Student: The target is a TetR/AcrR family transcriptional regulator from an unclassified Paenibacillus.

Target sequence: MIIGTYGTKYDLFFSAIQLYIGDKIEAVVHLLSQPGSIKEAITMIFNESVRVLTDPKLSKECFIMNSAIEQVPHHHEIKVFISANTERLELAFYNALVRAQKEGELHSTESELLSIARFLNHARLSLTLTAKTAASPEVLKDVVRTTLSILD

Starting minibinder: MSLEELMFGPGLDEEKEEKLYELIEEYAEENGFSLDSVIRMAAAYLSLQKGISYEEAYEKVKEKVQ

In silico complex, binder last:
């Protein structure tokens, strides 16, 4: 190993993951943390996912990044970063759903809210797989509509 | 440029901020959202980008749109 070259390559790769994942999650977490309709905020979040996944350039970047992350499951720092951000997003969904239920926007029972938060986080991740299998924009929008109906 | 593209994209400048205000009413109509709801979502974005309080951002967006 060439010391500077190996460290620089890994650092650049980890930085790219942090930038791509971190910035996207930061915006979502911040939106979910503010007052207002949670149903409409979550709708906007999924609309953005569809926009990215149906754009030829943006979807390619997304698929490349997801594929690269899959190649590094044994890199401890990256695994910890991904796990931490997944947990952060789940908590943001959960806290927003609790707020919405307390404010009367949601009629779900308190015991359902964590499961709904987990489902929404799962649905965001799985939408990428649906897009990678060449699903049309109409299929993606239909999946999103059904996903969002859990909040009815 | 859509409201989602603006709000989930990087950077805020004067031109982008003016575009933000222009897109709010259309986005509300397109999605069947209340105008106030979209104002609040835009305020969340603005507070993040400018580092100001949500309440300050909400009043600013509300004034520009309403």
């Amino acid at each position: 190993m060439i010391i500077g070259t190996y460290g620089t390559k890994y650092d650049l790769f980890f930085s790219a993951i942090q930038l791509y994942i971190g910035d996207k999650i930061e915006a979502v977490v911040h939106l979910l943390s503010q007052p207002g309709s949670i149903k409409e905020a979550i709708t906007m979040i999924f609309n953005e996912s569809v926009r990215v996944l149906t754009d030829p350039k943006l979807s390619k970047e997304c698929f490349i990044m997801n594929s690269a992350i899959e190649q590094v499951p044994h890199h401890h720092e990256i695994k910890v970063f991904i796990s931490a951000n997944t947990e952060r997003l789940e908590l943001a969904f959960y806290n927003a759903l609790v707020r919405a239920q307390k404010e009367g926007e949601l009629h779900s029972t308190e015991s359902e809210l964590l499961s709904i938060a987990r489902f929404l986080n799962h649905a965001r991740l799985s939408l990428t797989l649906t897009a990678k299998t060449a699903a049309s924009p109409e299929v993606l929008k239909d999946v999103v509509r059904t996903t969002l109906s859990i909040l009815d | 440029m859509s409201l989602e593209e603006l709000m989930f994209g990087p950077g805020l400048d004067e031109e982008k901020e003016e575009k933000l205000y222009e897109l709010i009413e259309e986005y509300a109509e397109e999605n069947g959202f209340s105008l106030d709801s979209v104002i609040r979502m835009a305020a969340a974005y603005l507070s993040l980008q400018k580092g100001i309080s949500y309440e300050e951002a909400y009043e600013k967006v509300k004034e520009k749109v309403q």

Tutor: All the structures and outcomes here are a model's predictions, untested by experiment.

Student: What happens with isoleucine in place of Leu48 and phenylalanine in place of Tyr54 on the binder?

Tutor: Leu48 rests against the target's His30, and Tyr54 against its Gln34 and Pro35. Predicted binding is much weaker, with no reliable placement of the binder. Either the altered branching or the missing hydroxyl could be responsible. The starting design remains our template until a variant beats it.

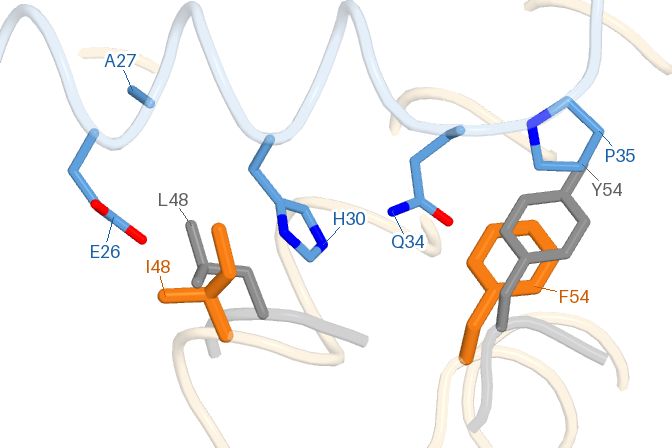
Binder Ile48 and Phe54 near target His30, Gln34 and Pro35, with old side chains gray, new ones orange and target residues blue. The close-ups each come from a single predicted structure, whose polar contacts are dashed; some don't hold up in repeat predictions, and the text doesn't count them.

Student: And tryptophan in place of Phe33, with phenylalanine in place of Met41?

Tutor: Phe33, in a loop, touches the target's Glu40 and Thr43; Met41, in helix 3, meets its Leu31, Glu40, Ala41 and Met44. This variant is far less likely to bind, by the model. Its contacts are uncertain, and although crowding is plausible, the pair cannot tell us which mutation matters.

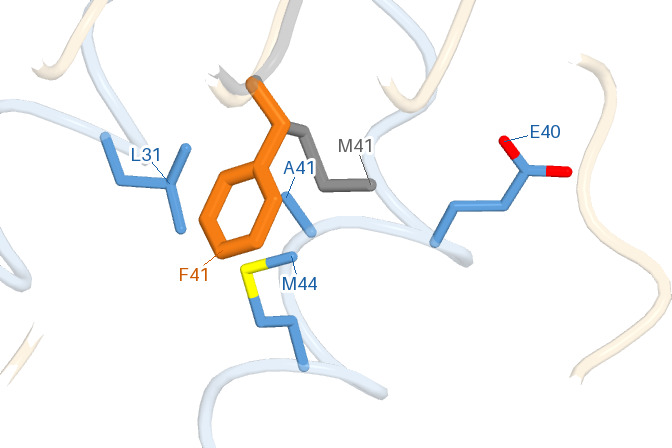
Binder Phe41, overlaid on the template's pose, near target Leu31, Glu40 and Met44.

Student: What about methionine in place of Glu4 and aspartate in place of Glu5?

Tutor: In helix 1, Glu4 hydrogen-bonds to the target's Asn47 and touches its Glu48, while Glu5 lies against its Arg51. Predicted binding is far weaker, and no clear pose emerges. Methionine may forfeit the hydrogen bond, and aspartate may be too short.

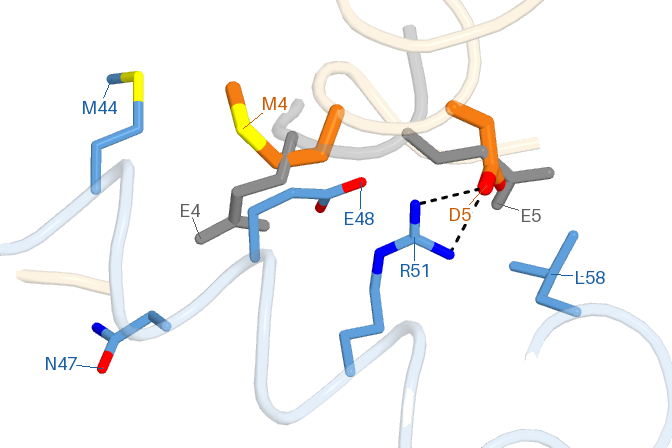
Binder Met4 and Asp5 near target Asn47, Glu48 and Arg51.

Student: How does leucine in place of Phe8 do?

Tutor: Phe8 reaches from helix 1 to the target's Ala27, Val28, Met44, Ile45 and Glu48. The model finds binding much less likely and cannot settle the binder's position. Leucine probably fills this largely hydrophobic patch less well than a flat ring.

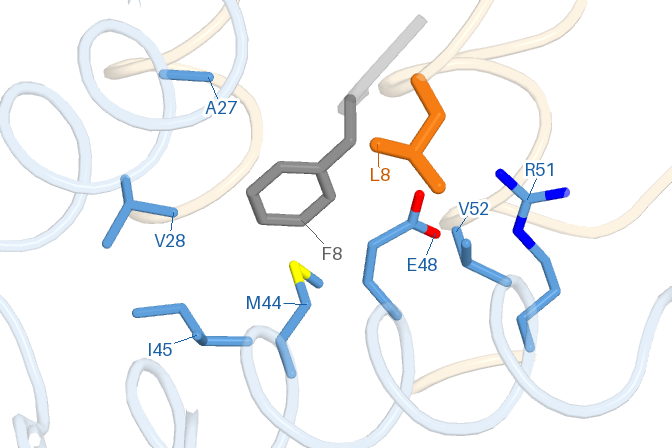
Binder Leu8, overlaid on the template's pose, near target Val28, Met44 and Ile45.

Student: And leucine in place of Glu5?

Tutor: Glu5 is the neighbor of the target's Arg51. Predicted binding is much weaker. The new contacts are unresolved, but losing a negative charge beside arginine is a likely cause.

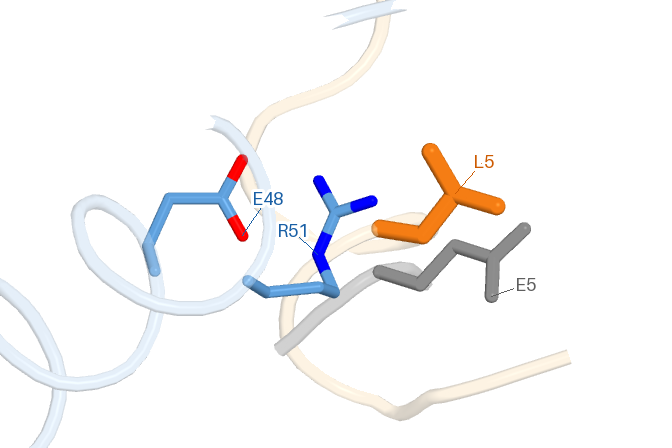
Binder Leu5 near target Glu48 and Arg51.

Student: What about lysine in place of Glu5, with leucine in place of Asn31?

Tutor: Glu5 meets the target's Arg51, and Asn31, in helix 2, hydrogen-bonds to its Asn47. Binding is predicted to be weaker, without a dependable pose. Lysine could repel the arginine, and leucine's side chain cannot hydrogen-bond.

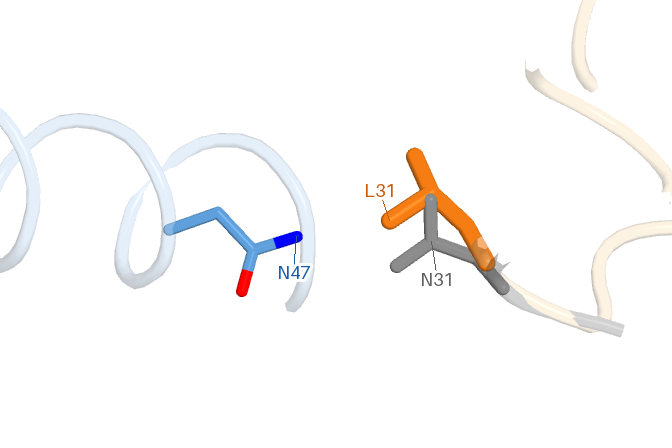
Binder Leu31, overlaid on the template's pose, near target Asn47.

Student: Suppose the binder has tryptophan in place of Ser2 and threonine in place of Glu4?

Tutor: Ser2 only grazes the target's Arg51, whereas Glu4 bonds to its Asn47. By the model, this variant is much less likely to bind. Its placement is unclear; threonine's short reach or tryptophan's bulk might be the trouble.

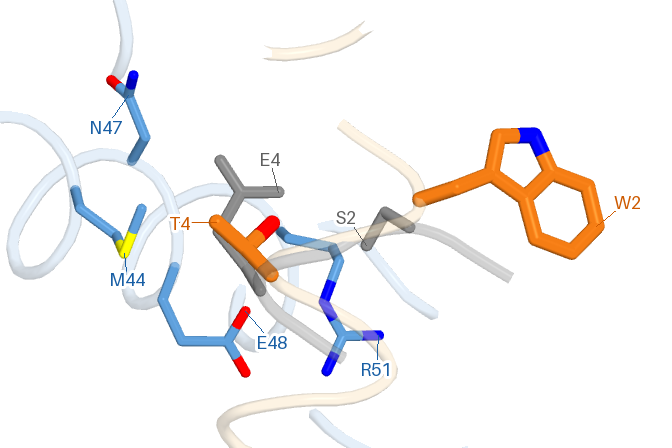
Binder Trp2 and Thr4 near target Asn47, Glu48 and Arg51.

Student: What does leucine in place of Ser34 do?

Tutor: This loop serine just brushes the target's Glu40. Predicted binding becomes far weaker, with no trustworthy pose. So faint a contact hardly explains that; perhaps the turn into helix 3 needs a small polar residue.

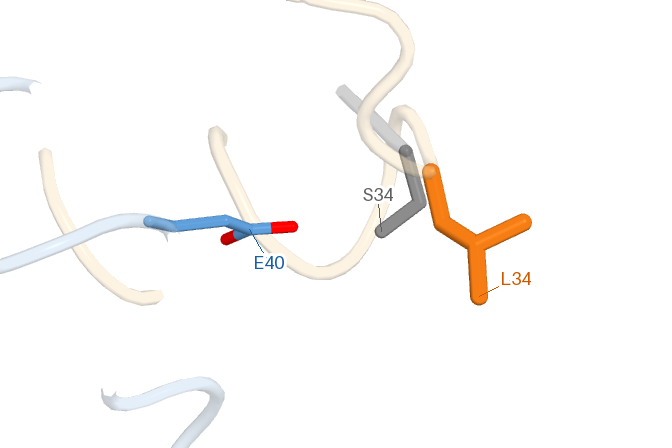
Binder Leu34 near target Glu40.

Student: And leucine in place of Tyr27?

Tutor: From helix 2, Tyr27 leans on the target's Met44 and hydrogen-bonds to its Asn47. Predicted binding is weaker, and the contacts become uncertain. Leucine lacks both ring and hydroxyl, and either loss could matter.

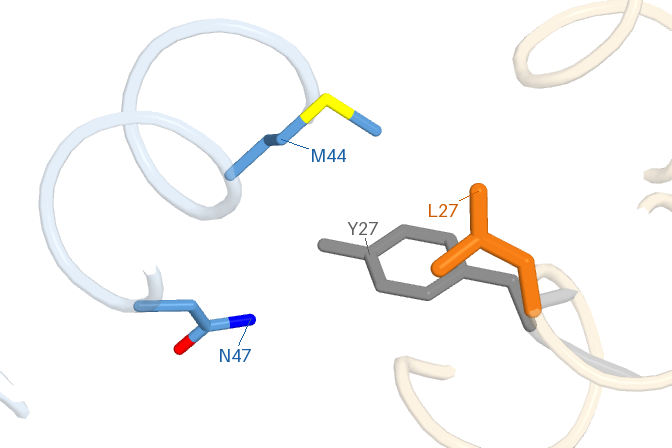
Binder Leu27, overlaid on the template's pose, near target Met44 and Asn47.

Student: How about threonine in place of Ser2 and glutamine in place of Leu48?

Tutor: Ser2 scarcely reaches the target's Arg51, and Leu48 sits against its His30. The model makes this variant less likely to bind. Without a firm pose, neither mutation can be singled out.

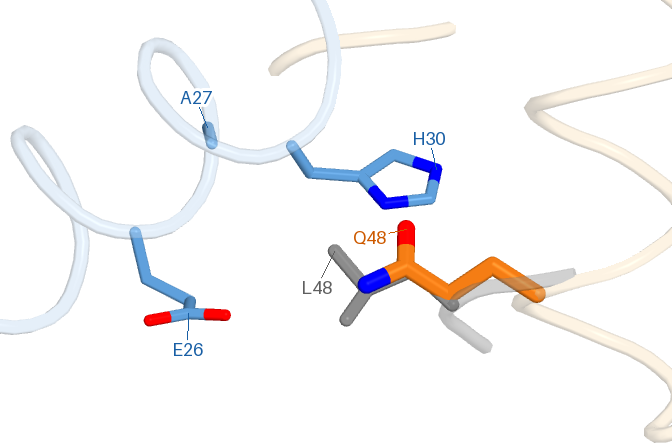
Binder Gln48 near target Glu26, Ala27 and His30.

Student: What about leucine in place of Phe8 together with lysine in place of Met41?

Tutor: Both original residues cover the hydrophobic surface around the target's Met44. Predicted binding is much weaker, with no settled arrangement. Leu8 was already costly alone, and burying lysine's charge may add a penalty.

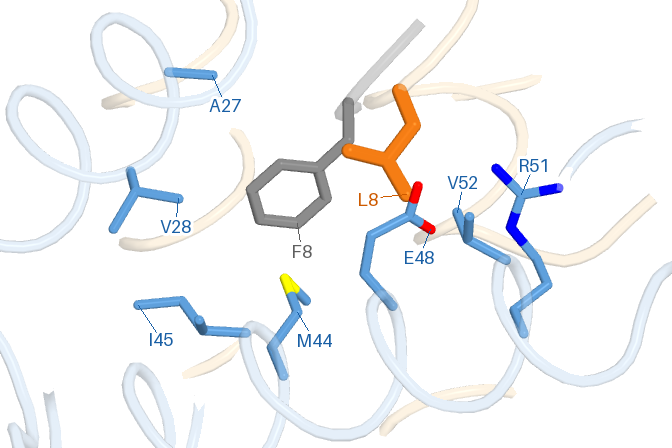
Binder Leu8, overlaid on the template's pose, near target Ala27, Val28 and Met44.

Student: And arginine in place of Tyr27?

Tutor: Tyr27 spans the target's Met44 and Asn47. Binding is far less likely, by the model, and the pose is unreliable. Since leucine also falls short, the aromatic ring seems to suit this spot, while a flexible, charged chain suits it especially poorly.

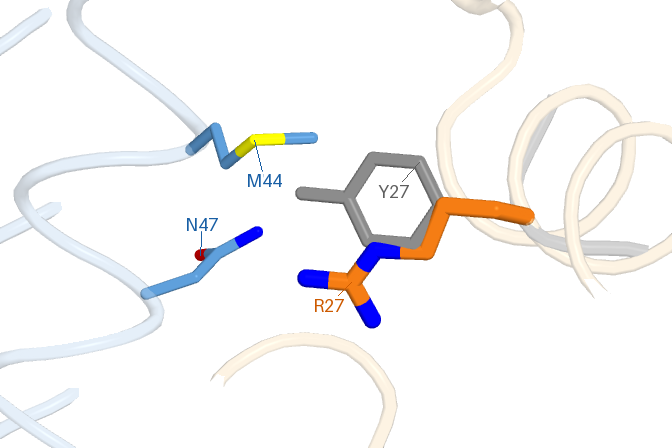
Binder Arg27, overlaid on the template's pose, near target Met44 and Asn47.

Student: What happens with phenylalanine in place of Met41 alone?

Tutor: Met41 lies among the target's Leu31, Glu40, Ala41 and Met44. Predicted binding is stronger, and this variant becomes the template. Phe41 keeps those partners, though the binder's Phe8 loses touch with target Met44. A rigid ring probably fills the space better, which points to Trp33 as the problem in the earlier pair.

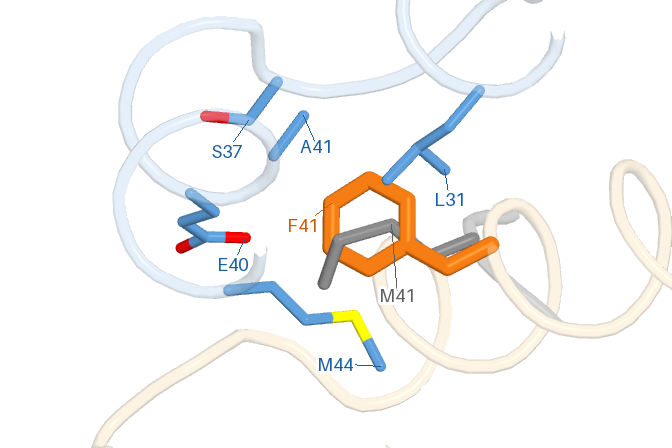
Binder Phe41 near target Leu31, Glu40, Ala41 and Met44.

Student: How about tyrosine in place of Phe8 and glutamine in place of Ala44?

Tutor: Phe8 now touches the target's Ala27, Val28, Ile45 and Glu48. The binder's Ala44, in helix 3, meets target Leu31 and Gln34 and makes a backbone hydrogen bond to target His30. Predicted binding is much weaker. No clear contacts emerge, but either position may lack room for an added polar group.

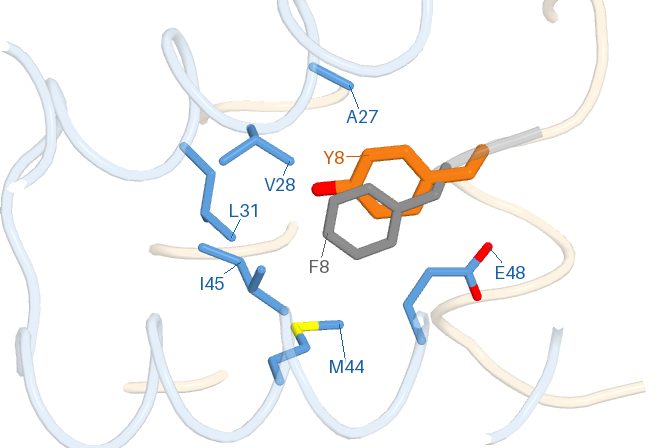
Binder Tyr8, overlaid on the template's pose, near target Val28, Leu31 and Ile45.

Student: And glycine in place of Ala44?

Tutor: That alanine sits close to the target's His30, Leu31 and Gln34. The variant is more likely to bind, by the model, and is the new template. Gly44 retains only the backbone bond to target His30.

Elsewhere, binder Phe8 gains target Leu31 and Met44, and binder Ser34 forms a backbone hydrogen bond to target Glu40. The binder's Phe41, Ser47 and Tyr54 lose their respective links to target Met44, His30 and Gln34. Removing the methyl group may let the binder settle differently.

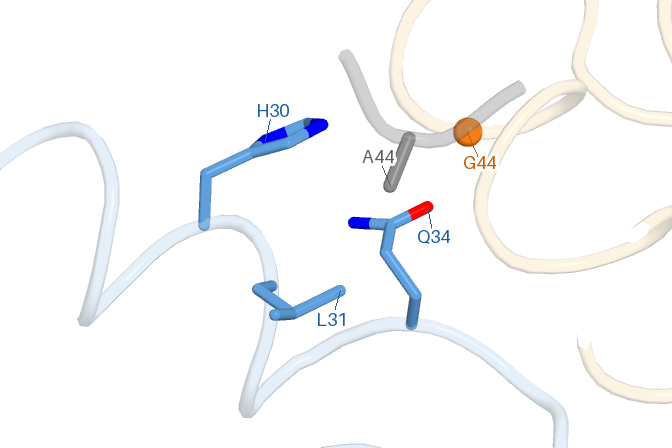
Binder Gly44 near target His30, Leu31 and Gln34.

Student: What about tryptophan in place of Phe8 and methionine in place of Tyr27?

Tutor: Phe8 nestles among target residues including Val28, Leu31 and Ile45, while Tyr27 meets target Met44 and Asn47. Predicted binding is far weaker, with the binder's position in doubt. Tryptophan may be too large, or methionine a poor substitute for a ring.

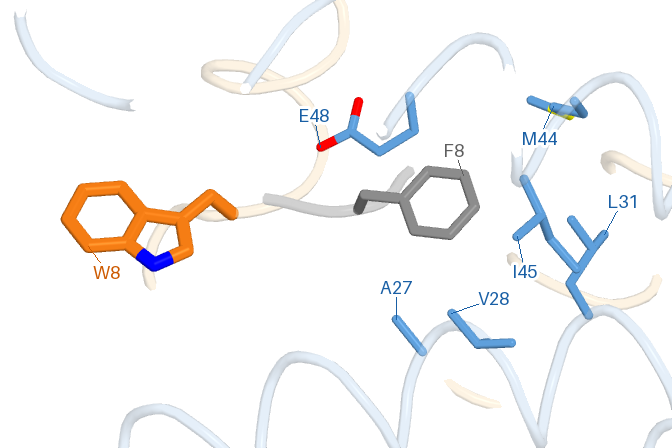
Binder Trp8, overlaid on the template's pose, near target Val28, Leu31 and Met44.

Student: And phenylalanine in place of Leu3, with glutamine in place of Leu48?

Tutor: Leu3, in helix 1, touches the target's Met44, and Leu48 its His30. Binding is predicted to be stronger, so both mutations join the template. Each new residue keeps the old partner. The binder's Phe33 and Phe41 gain contact with target Met44, while its Glu4 stops packing against target Met44 and Asn47, and its Tyr27 loses the hydrogen bond to that asparagine. Aromatic rings gathering around the methionine may explain the gain, though neither mutation is isolated.

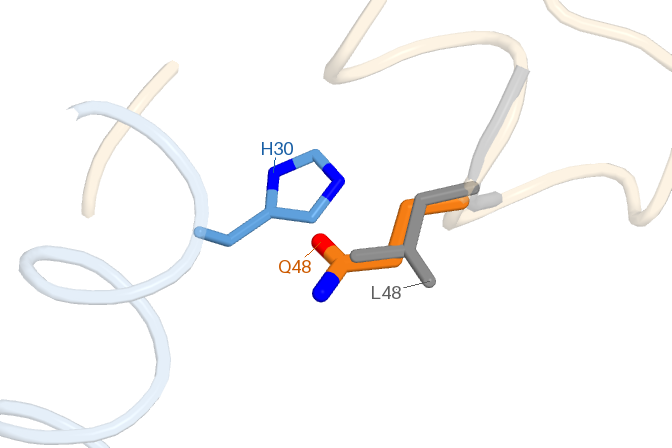
Binder Gln48 near target His30.

Student: How does lysine in place of Glu5 do with tryptophan in place of Phe33?

Tutor: Glu5 adjoins the target's Arg51, and Phe33 its Glu40, Thr43 and Met44. The model finds this variant much less likely to bind and offers no dependable pose. Charge repulsion and crowding are both plausible, and each mutation has appeared in an unfavorable pair before.

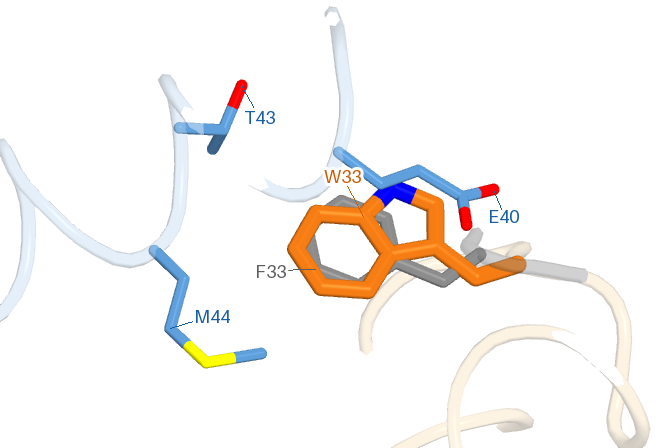
Binder Trp33 near target Glu40, Thr43 and Met44.

Student: What about lysine in place of Glu25 and lysine in place of Tyr45?

Tutor: Glu25, in helix 2, has no lasting contact with the target, and Tyr45, in helix 3, only skims its His30. Predicted binding is much stronger, and both mutations are kept. Lys25 still has no steady partner and Lys45 remains at the histidine's fringe, so these contacts do not explain the gain. Making a very acidic binder less negative might ease its approach to the target's Glu26, Glu40 and Glu48.

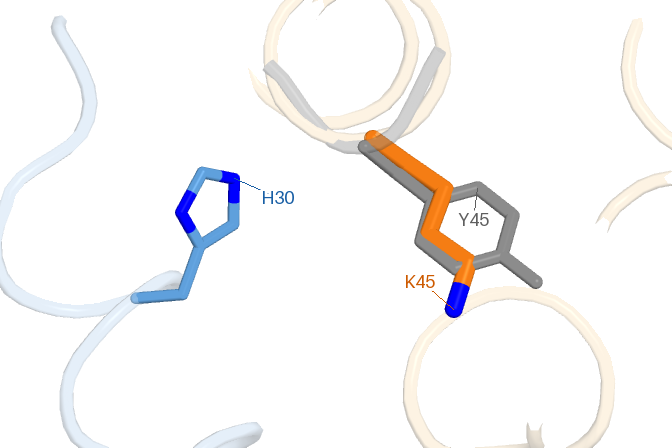
Binder Lys45 near target His30.

Student: Which design comes out best overall?

Tutor: That last variant, which carries Phe3, Lys25, Phe41, Gly44, Lys45 and Gln48. Its predicted binding is far stronger than the starting design's, and its interface is modelled with confidence.

Final sequence: MSFEELMFGPGLDEEKEEKLYELIKEYAEENGFSLDSVIRFAAGKLSQQKGISYEEAYEKVKEKVQ

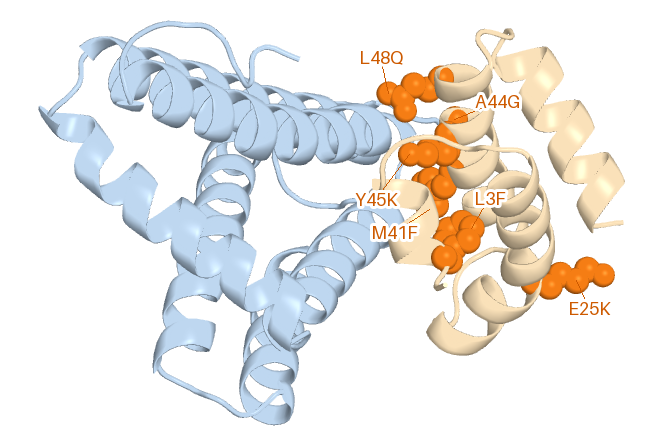
The final complex, with the target pale blue, the binder pale orange and side chains that differ from the start as orange spheres.

Student: So what does this target want from a binder?

Tutor: The predictions favor a hydrophobic, mostly aromatic cover for the target's Met44, supplied by binder Phe3, Met7, Phe8, Tyr27, Phe33 and Phe41. Phenylalanine suits positions 8 and 41, which also reach target Leu31, and glycine is preferred to alanine at binder position 44.

Around that core, they favor polar partners: binder Glu4 hydrogen-bonds to target Asn47, binder Glu5 forms a salt bridge with target Arg51, and binder Ser34 and Ser37 bond to target Glu40. The lysines at binder positions 25 and 45 are favored as a pair.

The clearest things to avoid on the binder are leucine at 5, 8, 27 or 34 and arginine at 27. Larger rings at 8 or 33 and lysine at 5 also look unfavorable, though those predictions come only from paired mutations.